Designing a minibinder against nucleoside diphosphate kinase

Target sequence: MSEQTLIVLKPDSVERNLIGEILSRFEKSNFKIIKLQKMNYTKEMAEEFYSAHKEKPFFGELVSYITSGPVVAAVLEGENVVAKTREINGETDPKKAEKGSIRGDFGIDITSNTIHASDSPQSFEKEVKVVFP

Starting binder: SRARLEALLPELREILAELERMREEGRQPSEEKTEEVAAVVRLLEAEDLPPGERERRRAAVEEMESMFGADEARELIELIQ

Structure prediction before any mutation:
Amino acid sequence: MSEQTLIVLKPDSVERNLIGEILSRFEKSNFKIIKLQKMNYTKEMAEEFYSAHKEKPFFGELVSYITSGPVVAAVLEGENVVAKTREINGETDPKKAEKGSIRGDFGIDITSNTIHASDSPQSFEKEVKVVFP
Amino acid sequence: SRARLEALLPELREILAELERMREEGRQPSEEKTEEVAAVVRLLEAEDLPPGERERRRAAVEEMESMFGADEARELIELIQ
């Protein structure tokens, strides 16, 4: 009942004016939006968000992309919300995602796949502290 | 940035092997792994690479194709080009 997850509408979906469409799908699934903000990641926030990848050769690109424009972050609450949010988003590669899912309806390709969601409750606990400190 | 592209080959091999394993297990890739792939693809799409760096990018793409087979590798190759 009190399970929570983080979603981040990535810069590509915000630039394409998809905020309302995406958020409405989660509310229609009977999830409650507990926290919501439109924000820009600072470099420091992005480096912390991706800190597990700090030593990877692609770390700078992870940071650069998420800081490239405004995002919308939200905490959703609901039964099995971590798994159900990932189902609503669809397969992470939009070219393979089913129609009716967010990525199937709006995604472009793996580099413009609309939305981030926490992989697990453990990932949520780490990510939410960065985004909603 | 150019040195990072050359260092990407070992990471790309690890990422692609993990994706193959997830597919064989019937699992879709995690959000984390997908973001790693996306970051690597964006780096490989850099259009300003000198000719030597383009050859290294081509080699990385060819290794990806050899690891994954035709369909998945072709999709990722198309993203790079």
């Amino acid at each position: 009942m009190s399970e929570q997850t983080l979603i981040v509408l990535k810069p590509d979906s915000v630039e394409r004016n998809l905020i309302g469409e995406i958020l409405s799908r989660f509310e229609k699934s009977n999830f409650k939006i507990i926290k919501l903000q439109k924000m820009n990641y600072t470099k420091e926030m992005a480096e912390e968000f991706y800190s597990a990848h700090k030593e990877k050769p692609f770390f700078g690109e992870l940071v650069s992309y998420i800081t490239s424009g405004p995002v919308v972050a939200a905490v959703l609450e609901g039964e099995n919300v971590v798994a159900k949010t990932r189902e609503i988003n669809g397969e992470t590669d939009p070219k393979k995602a089913e129609k009716g899912s967010i990525r199937g309806d709006f995604g472009i390709d793996i580099t413009s796949n609309t939305i981030h969601a926490s992989d697990s409750p453990q990932s949520f606990e780490k990510e939410v502290k960065v985004v909603f400190p | 940035s150019r040195a990072r592209l050359e260092a990407l080959l070992p990471e790309l091999r690890e990422i692609l092997a993990e994706l193959e394993r997830m597919r064989e297990e019937g699992r879709q890739p995690s959000e984390e792994k997908t973001e790693e792939v996306a970051a690597v693809v964006r780096l490989l799409e850099a259009e300003d690479l000198p000719p030597g760096e383009r050859e290294r990018r081509r080699a990385a793409v060819e290794e990806m194709e050899s690891m994954f087979g035709a369909d998945e590798a072709r999709e990722l190759i198309e993203l790079i080009q």

The site combined a target patch around His53, Pro57 and Phe58, a polar region around Lys10, Arg103 and His116, and a loop carrying Ile110 and Thr111. The 81-residue binder lay against it mainly through helix 2. All structures and outcomes here were computed, and none was measured in an assay. Each step mutated the best design so far, called the current lead, and was compared with it.

1. The first step combined Arg4Leu, Glu32Arg and Glu36His. Binder Arg4 only grazed target Pro57, while both helix 2 glutamates hydrogen-bonded to target His53. The model said the trio greatly weakened the interface. No reliable pose emerged, perhaps because His53 had lost both acidic partners.

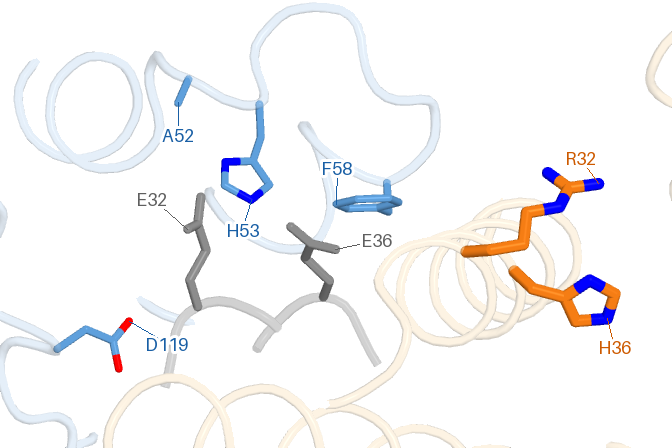
Glu32Arg and Glu36His overlaid on the lead's pose near target His53, Phe58 and Asp119, with old side chains gray, new ones orange and target residues blue. Only one of the repeated predictions is pictured each time, with dashes for its possible hydrogen bonds; the discussion ignores those that don't recur across predictions.

2. Leu8Gly changed a helix 1 contact with target Pro57, and Glu36Asp shortened the acid lying against target His53 and Phe58. Taken together, they appeared to strongly disfavor predicted binding. The binder's placement became uncertain. Glycine can loosen a helix, and aspartate may have fallen short of His53.

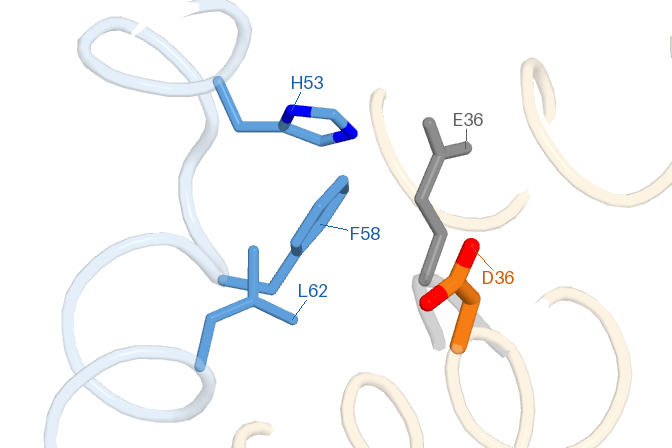
Glu36Asp overlaid on the lead's pose beside target His53, Phe58 and Leu62.

3. Gln28Arg altered a loop residue that brushed target Arg86 and Gly90 to Thr92, while Glu75Asp altered a helix 4 residue skirting target Lys95 and Lys96. The predicted affinity class was essentially unaltered, and the current lead stayed. Binder Arg28 hydrogen-bonded to the backbone of target Arg86 and Gly90, while Asp75 made no lasting contact. Such exposed bonds may gain little over bonds to water.

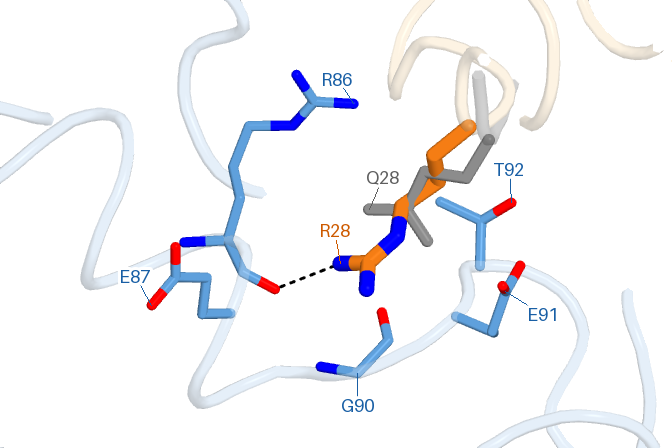
Gln28Arg beside target Arg86, Gly90, Glu91 and Thr92.

4. Next came Glu35Met and Ala39Ser in helix 2. Binder Glu35 formed a salt bridge with target Lys10 and hydrogen bonds with Tyr50 and His116; Ala39 nestled against target Phe58, Glu61 and Leu62. The model indicated a much weaker interface and gave no dependable pose. Methionine could not replace those polar bonds, and serine may have suited its largely nonpolar surroundings poorly.

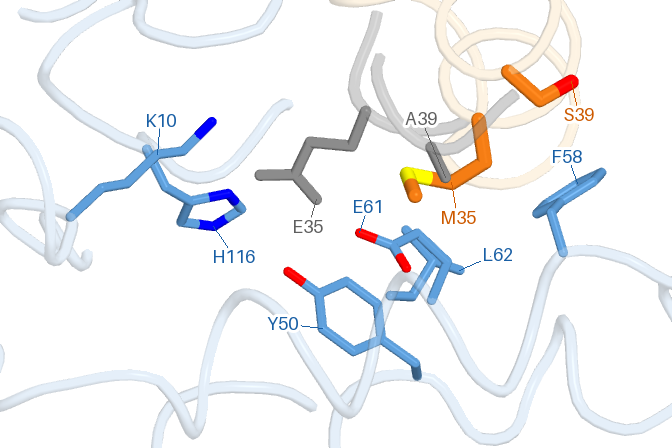
Glu35Met and Ala39Ser overlaid on the lead's pose near target Lys10, Tyr50 and Phe58.

5. This step joined Ala7Tyr, Glu31Arg and Glu75Lys. Binder Ala7 touched target Pro57, Glu31 paired with target Arg103, and Glu75 lay near target Lys95 and Lys96. As a set, they appeared highly unfavorable to modelled binding. Docking was unresolved, possibly because two new positive charges faced an already basic surface.

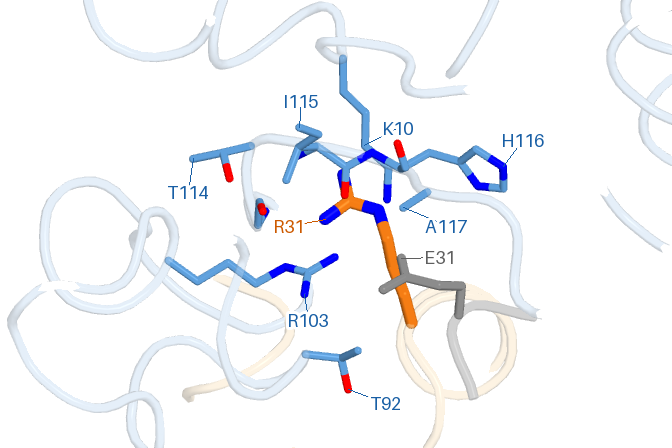
Glu31Arg overlaid on the lead's pose near target Lys10, Arg103 and His116.

6. Glu31Arg returned with Arg42Glu, replacing the partner of target Arg103 and an arginine that rested on target Glu61, Tyr65 and Thr111. Predicted affinity was severely compromised, with no trustworthy pose. Both reversals could have brought like charges together, at target Arg103 and Glu61 respectively.

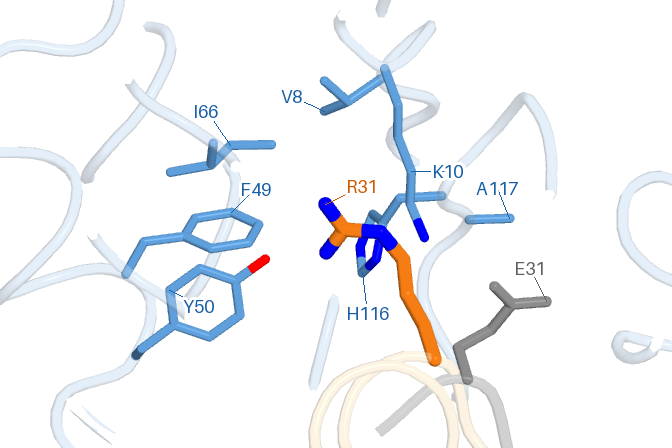
Glu31Arg overlaid on the lead's pose near target Lys10, Tyr50 and His116.

7. Val40Gln, Arg42Tyr and Glu72Tyr followed. Binder Val40 touched target Phe58, Arg42 hydrogen-bonded to the target Thr111 backbone, and Glu72 skimmed target Lys96. The model reported a far weaker interface and could not settle the binder. A polar amide against Phe58 or a rigid ring at position 42 may have fitted badly.

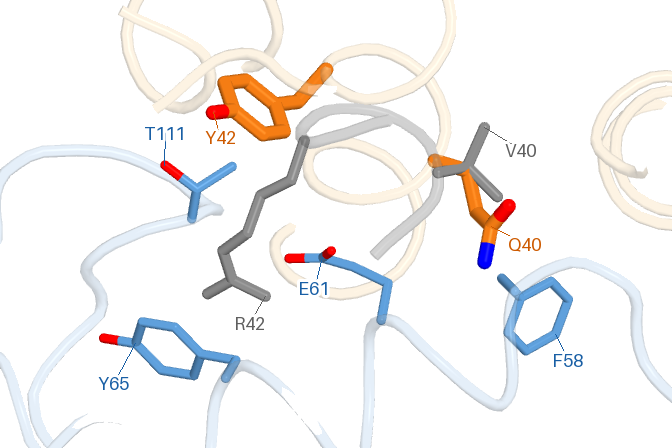
Arg42Tyr and Val40Gln overlaid on the lead's pose near target Phe58, Glu61 and Tyr65.

8. Glu31Gln neutralized the acid paired with target Arg103, and Glu75Phe put a ring at the fringe near target Lys95 and Lys96. Together they appeared to sharply disfavor predicted binding. No convincing pose remained to show whether the lost charges, the new ring or their combination mattered.

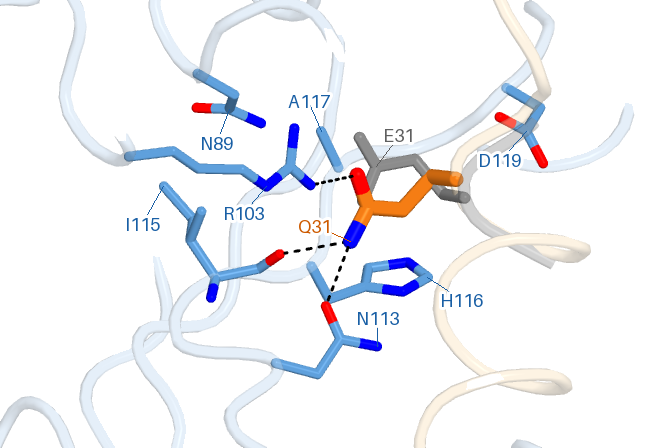
Glu31Gln near target Arg103, His116 and Asp119.

9. Thr34Glu replaced a residue touching target Thr92 and Ile110, and Glu36Asp again shortened a partner of target His53. The predicted affinity class was compromised, though less drastically than in step 8. The pose was doubtful. A charge beside Ile110 or the shorter reach toward His53 could have been responsible.

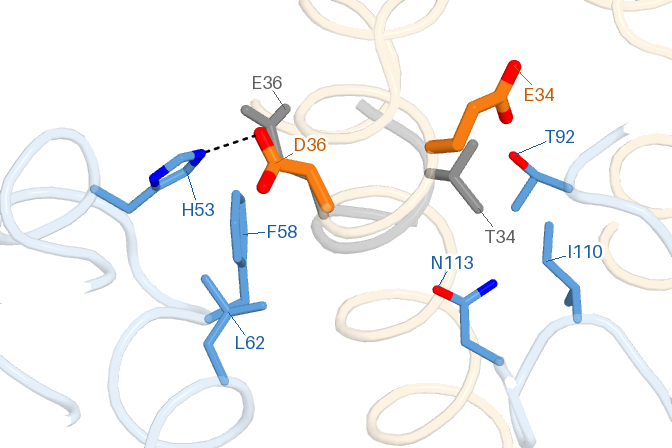
Thr34Glu and Glu36Asp near target His53, Phe58, Thr92 and Ile110.

10. Thr34Glu, Glu35Phe and Ala38Glu changed helix 2 residues facing target Thr92, Lys10 and Thr111 respectively. The model said they weakened the interface greatly, leaving no secure placement. Phenylalanine could not pair with Lys10, and the two larger acids may have crowded the surface.

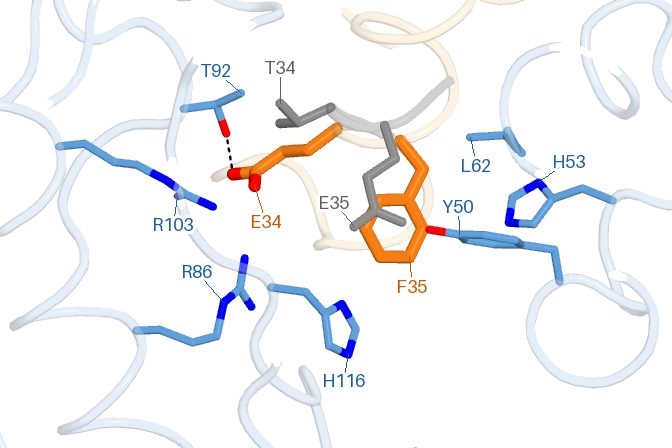
Glu35Phe and Thr34Glu near target Tyr50, Thr92 and His116.

11. This step made Thr34Ile, Val37Phe and Arg42Asn. Binder Thr34 hydrogen-bonded to target Thr92, Val37 touched target Ile110, and Arg42 spanned target Glu61, Tyr65 and Thr111. As a group, they appeared roughly neutral for predicted binding and were not kept. The pose shifted, with binder Ile34 against Thr92, Phe37 against Ile110 and Asn42 hydrogen-bonded to Glu61. Neither threonine's hydroxyl nor arginine's charge seemed indispensable.

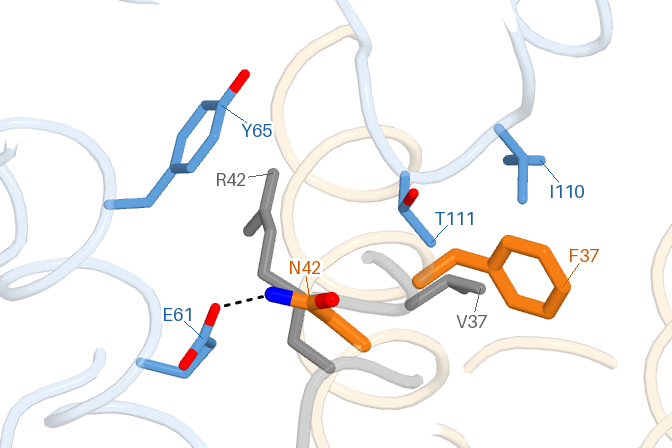
Arg42Asn and Val37Phe beside target Glu61, Tyr65, Ile110 and Thr111.

12. Glu35Leu, Glu36Lys and Val40Ile altered the binder's contacts with target Lys10, His53 and Phe58 respectively. Predicted affinity fell steeply, and no pose was credible. Removing both central acids seemed a likelier cause than adding one carbon to valine.

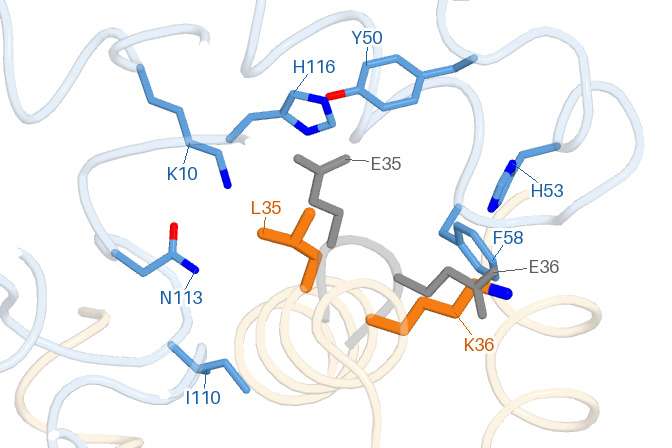
Glu35Leu and Glu36Lys overlaid on the lead's pose near target Lys10, Tyr50 and His53.

13. Gln28Arg was retried with Glu35Tyr and Glu78Asp. Binder Gln28 and Glu78 lightly touched the target near Glu91 and Lys95, whereas Glu35 bonded to target Lys10, Tyr50 and His116. The model found a much weaker interface with no clear pose. Since Gln28Arg had been tolerated in step 3, suspicion fell mainly on the bulky, uncharged Tyr35.

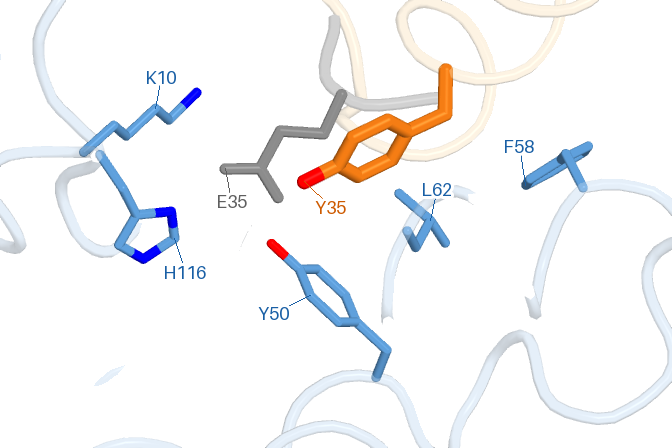
Glu35Tyr overlaid on the lead's pose near target Lys10, Tyr50 and His116.

14. Asp71Tyr and Glu72Met lay in helix 4, where Asp71 had no stable target contact and Glu72 just reached target Lys96. Taken together, they appeared to favor predicted binding, and this design became the current lead. Neither new side chain contacted the target steadily. Elsewhere, binder Glu14 gained a salt bridge with target Lys56, and Phe68 settled on target Asp93 and Ile110, so the benefit was possibly indirect.

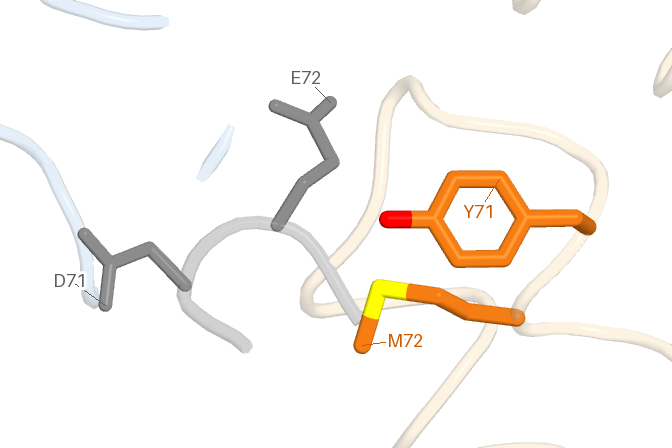
Glu72Met and Asp71Tyr with the old binder overlaid on the new pose, and no target residue close enough to draw.

15. Glu31Gln and Phe68Ser accompanied the reversion Tyr71Asp. Binder Glu31 now paired with target Arg86 and Arg103, loop residue Phe68 touched target Asp93 and Ile110, and Tyr71 had no regular partner. The predicted affinity class improved, and all three were carried forward. Binder Gln31 rested on target His116, Ser68 stayed against Asp93, Met72 reached Ile110, and Glu11 and Ile15 met Phe58, although Thr34 left Thr92. The new packing may have outweighed the lost salt bridges. Evidently Glu31Gln, also present in step 8, could be tolerated in a different context.

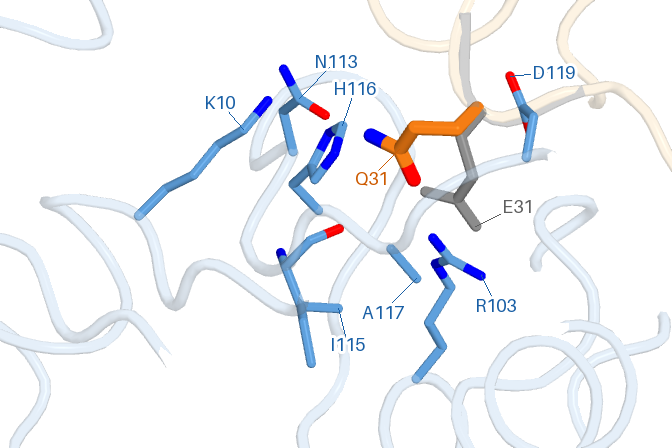
Glu31Gln near target Arg103, His116 and Asp119.

16. Glu35Met and Glu36Phe replaced the acids bonded to target Lys10, Tyr50 and His53. The model said the pair drastically weakened the interface. The binder had no well-defined position, probably because nonpolar side chains left those target groups without partners.

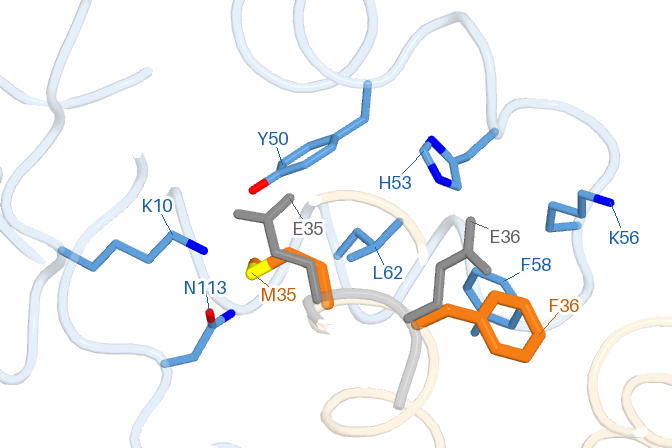
Glu35Met and Glu36Phe overlaid on the lead's pose near target Lys10, Tyr50 and His53.

17. Ser30Arg, Glu36Gln and Leu43His came next. Binder Ser30 brushed target Arg86 and Asp119, Glu36 bonded to target His53, and Leu43 covered target Phe58 and Glu61. Collectively they appeared to strongly disfavor computed binding, and the pose was unreliable. Repulsion from Arg86, the missing acid or poorer packing on Phe58 could each have contributed.

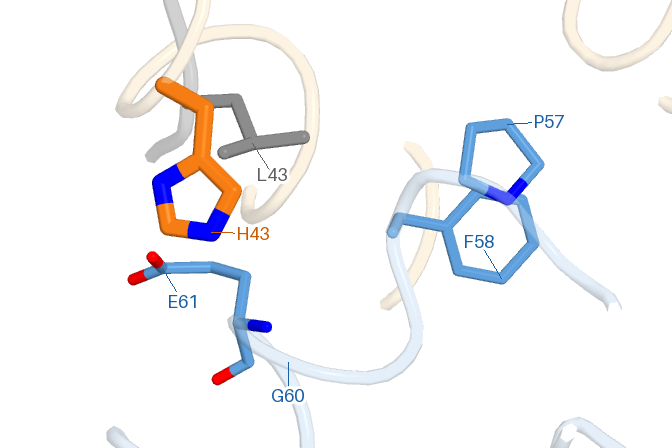
Leu43His overlaid on the lead's pose beside target Pro57, Phe58 and Glu61.

18. Gln28His and Glu32His replaced a residue now hydrogen-bonded to target Glu91 and one leaning on target His53. Predicted affinity was heavily compromised. Binder His32 gained hydrogen bonds to target Asp119 and Glu127, but His28 lost Glu91, and binder Gln31, Val37 and Val41 left target His116, Ile110 and Thr111 respectively. The new bonds may have come at the expense of helix 2 packing.

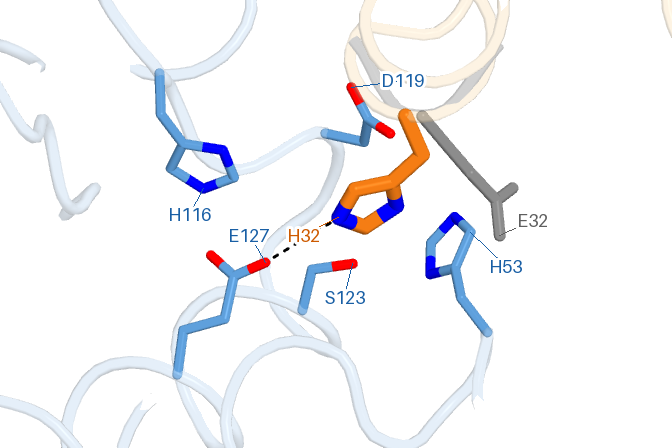
Glu32His near target His53, Asp119 and Glu127.

19. Gln31Tyr enlarged the residue resting on target His116, and Gly69Leu added a helix 4 side chain where glycine scarcely reached target Ile110. The model said the pair strengthened the interface, and both were kept. Binder Tyr31 lay against target Arg86, Thr92, His116, Ala117 and Asp119 and hydrogen-bonded to Asn89. Leu69 covered Ile110 as binder Thr34 and Val37 withdrew from it, and binder Gln28 and Pro29 bonded to the target Thr92 backbone. Fuller packing was the likely reason, though neither mutation was tested alone.

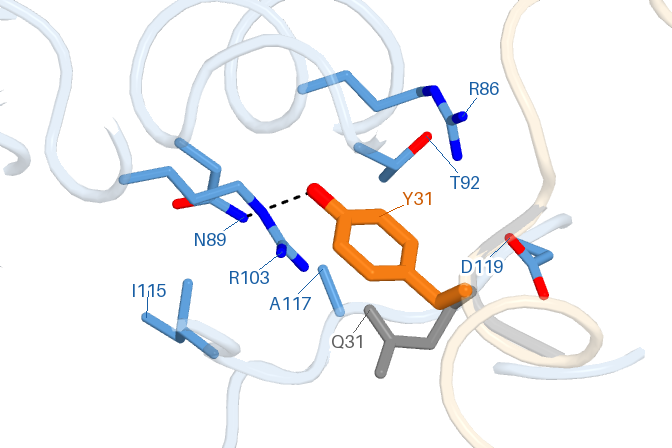
Gln31Tyr beside target Arg86, Asn89, Thr92 and Asp119.

The best design came from step 19 and differed from the start by Glu31Tyr, Phe68Ser, Gly69Leu and Glu72Met. Its predicted binding was far better, with a confidently modelled interface.

Final binder: SRARLEALLPELREILAELERMREEGRQPSYEKTEEVAAVVRLLEAEDLPPGERERRRAAVEEMESMSLADMARELIELIQ

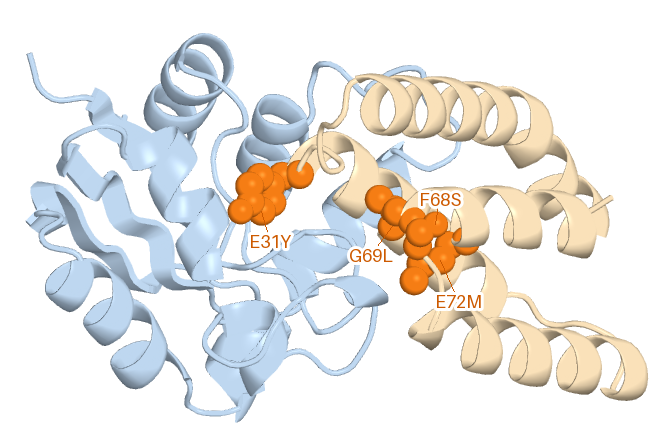
The final complex, with the target pale blue, the binder pale orange and side chains that differ from the start as orange spheres.

The predictions favored keeping binder Glu35 against target Lys10, Tyr50 and His116, and Glu32 and Glu36 against target His53. Every variant replacing one of these fared worse, although always alongside other mutations. Around target Pro57 and Phe58, they favored retaining the nonpolar binder residues Leu8, Ala39, Val40 and Leu43.

At binder position 31, the preferred design traded a salt bridge for a tyrosine that could both pack and hydrogen-bond. It also covered target Ile110 with the nonpolar Leu69 and Met72. Positions 34, 37 and 42 allowed some variation. The changes to avoid, by these predictions, were losing or shortening the central glutamates, placing arginine at position 31 near the target's basic residues, and setting polar side chains against target Phe58.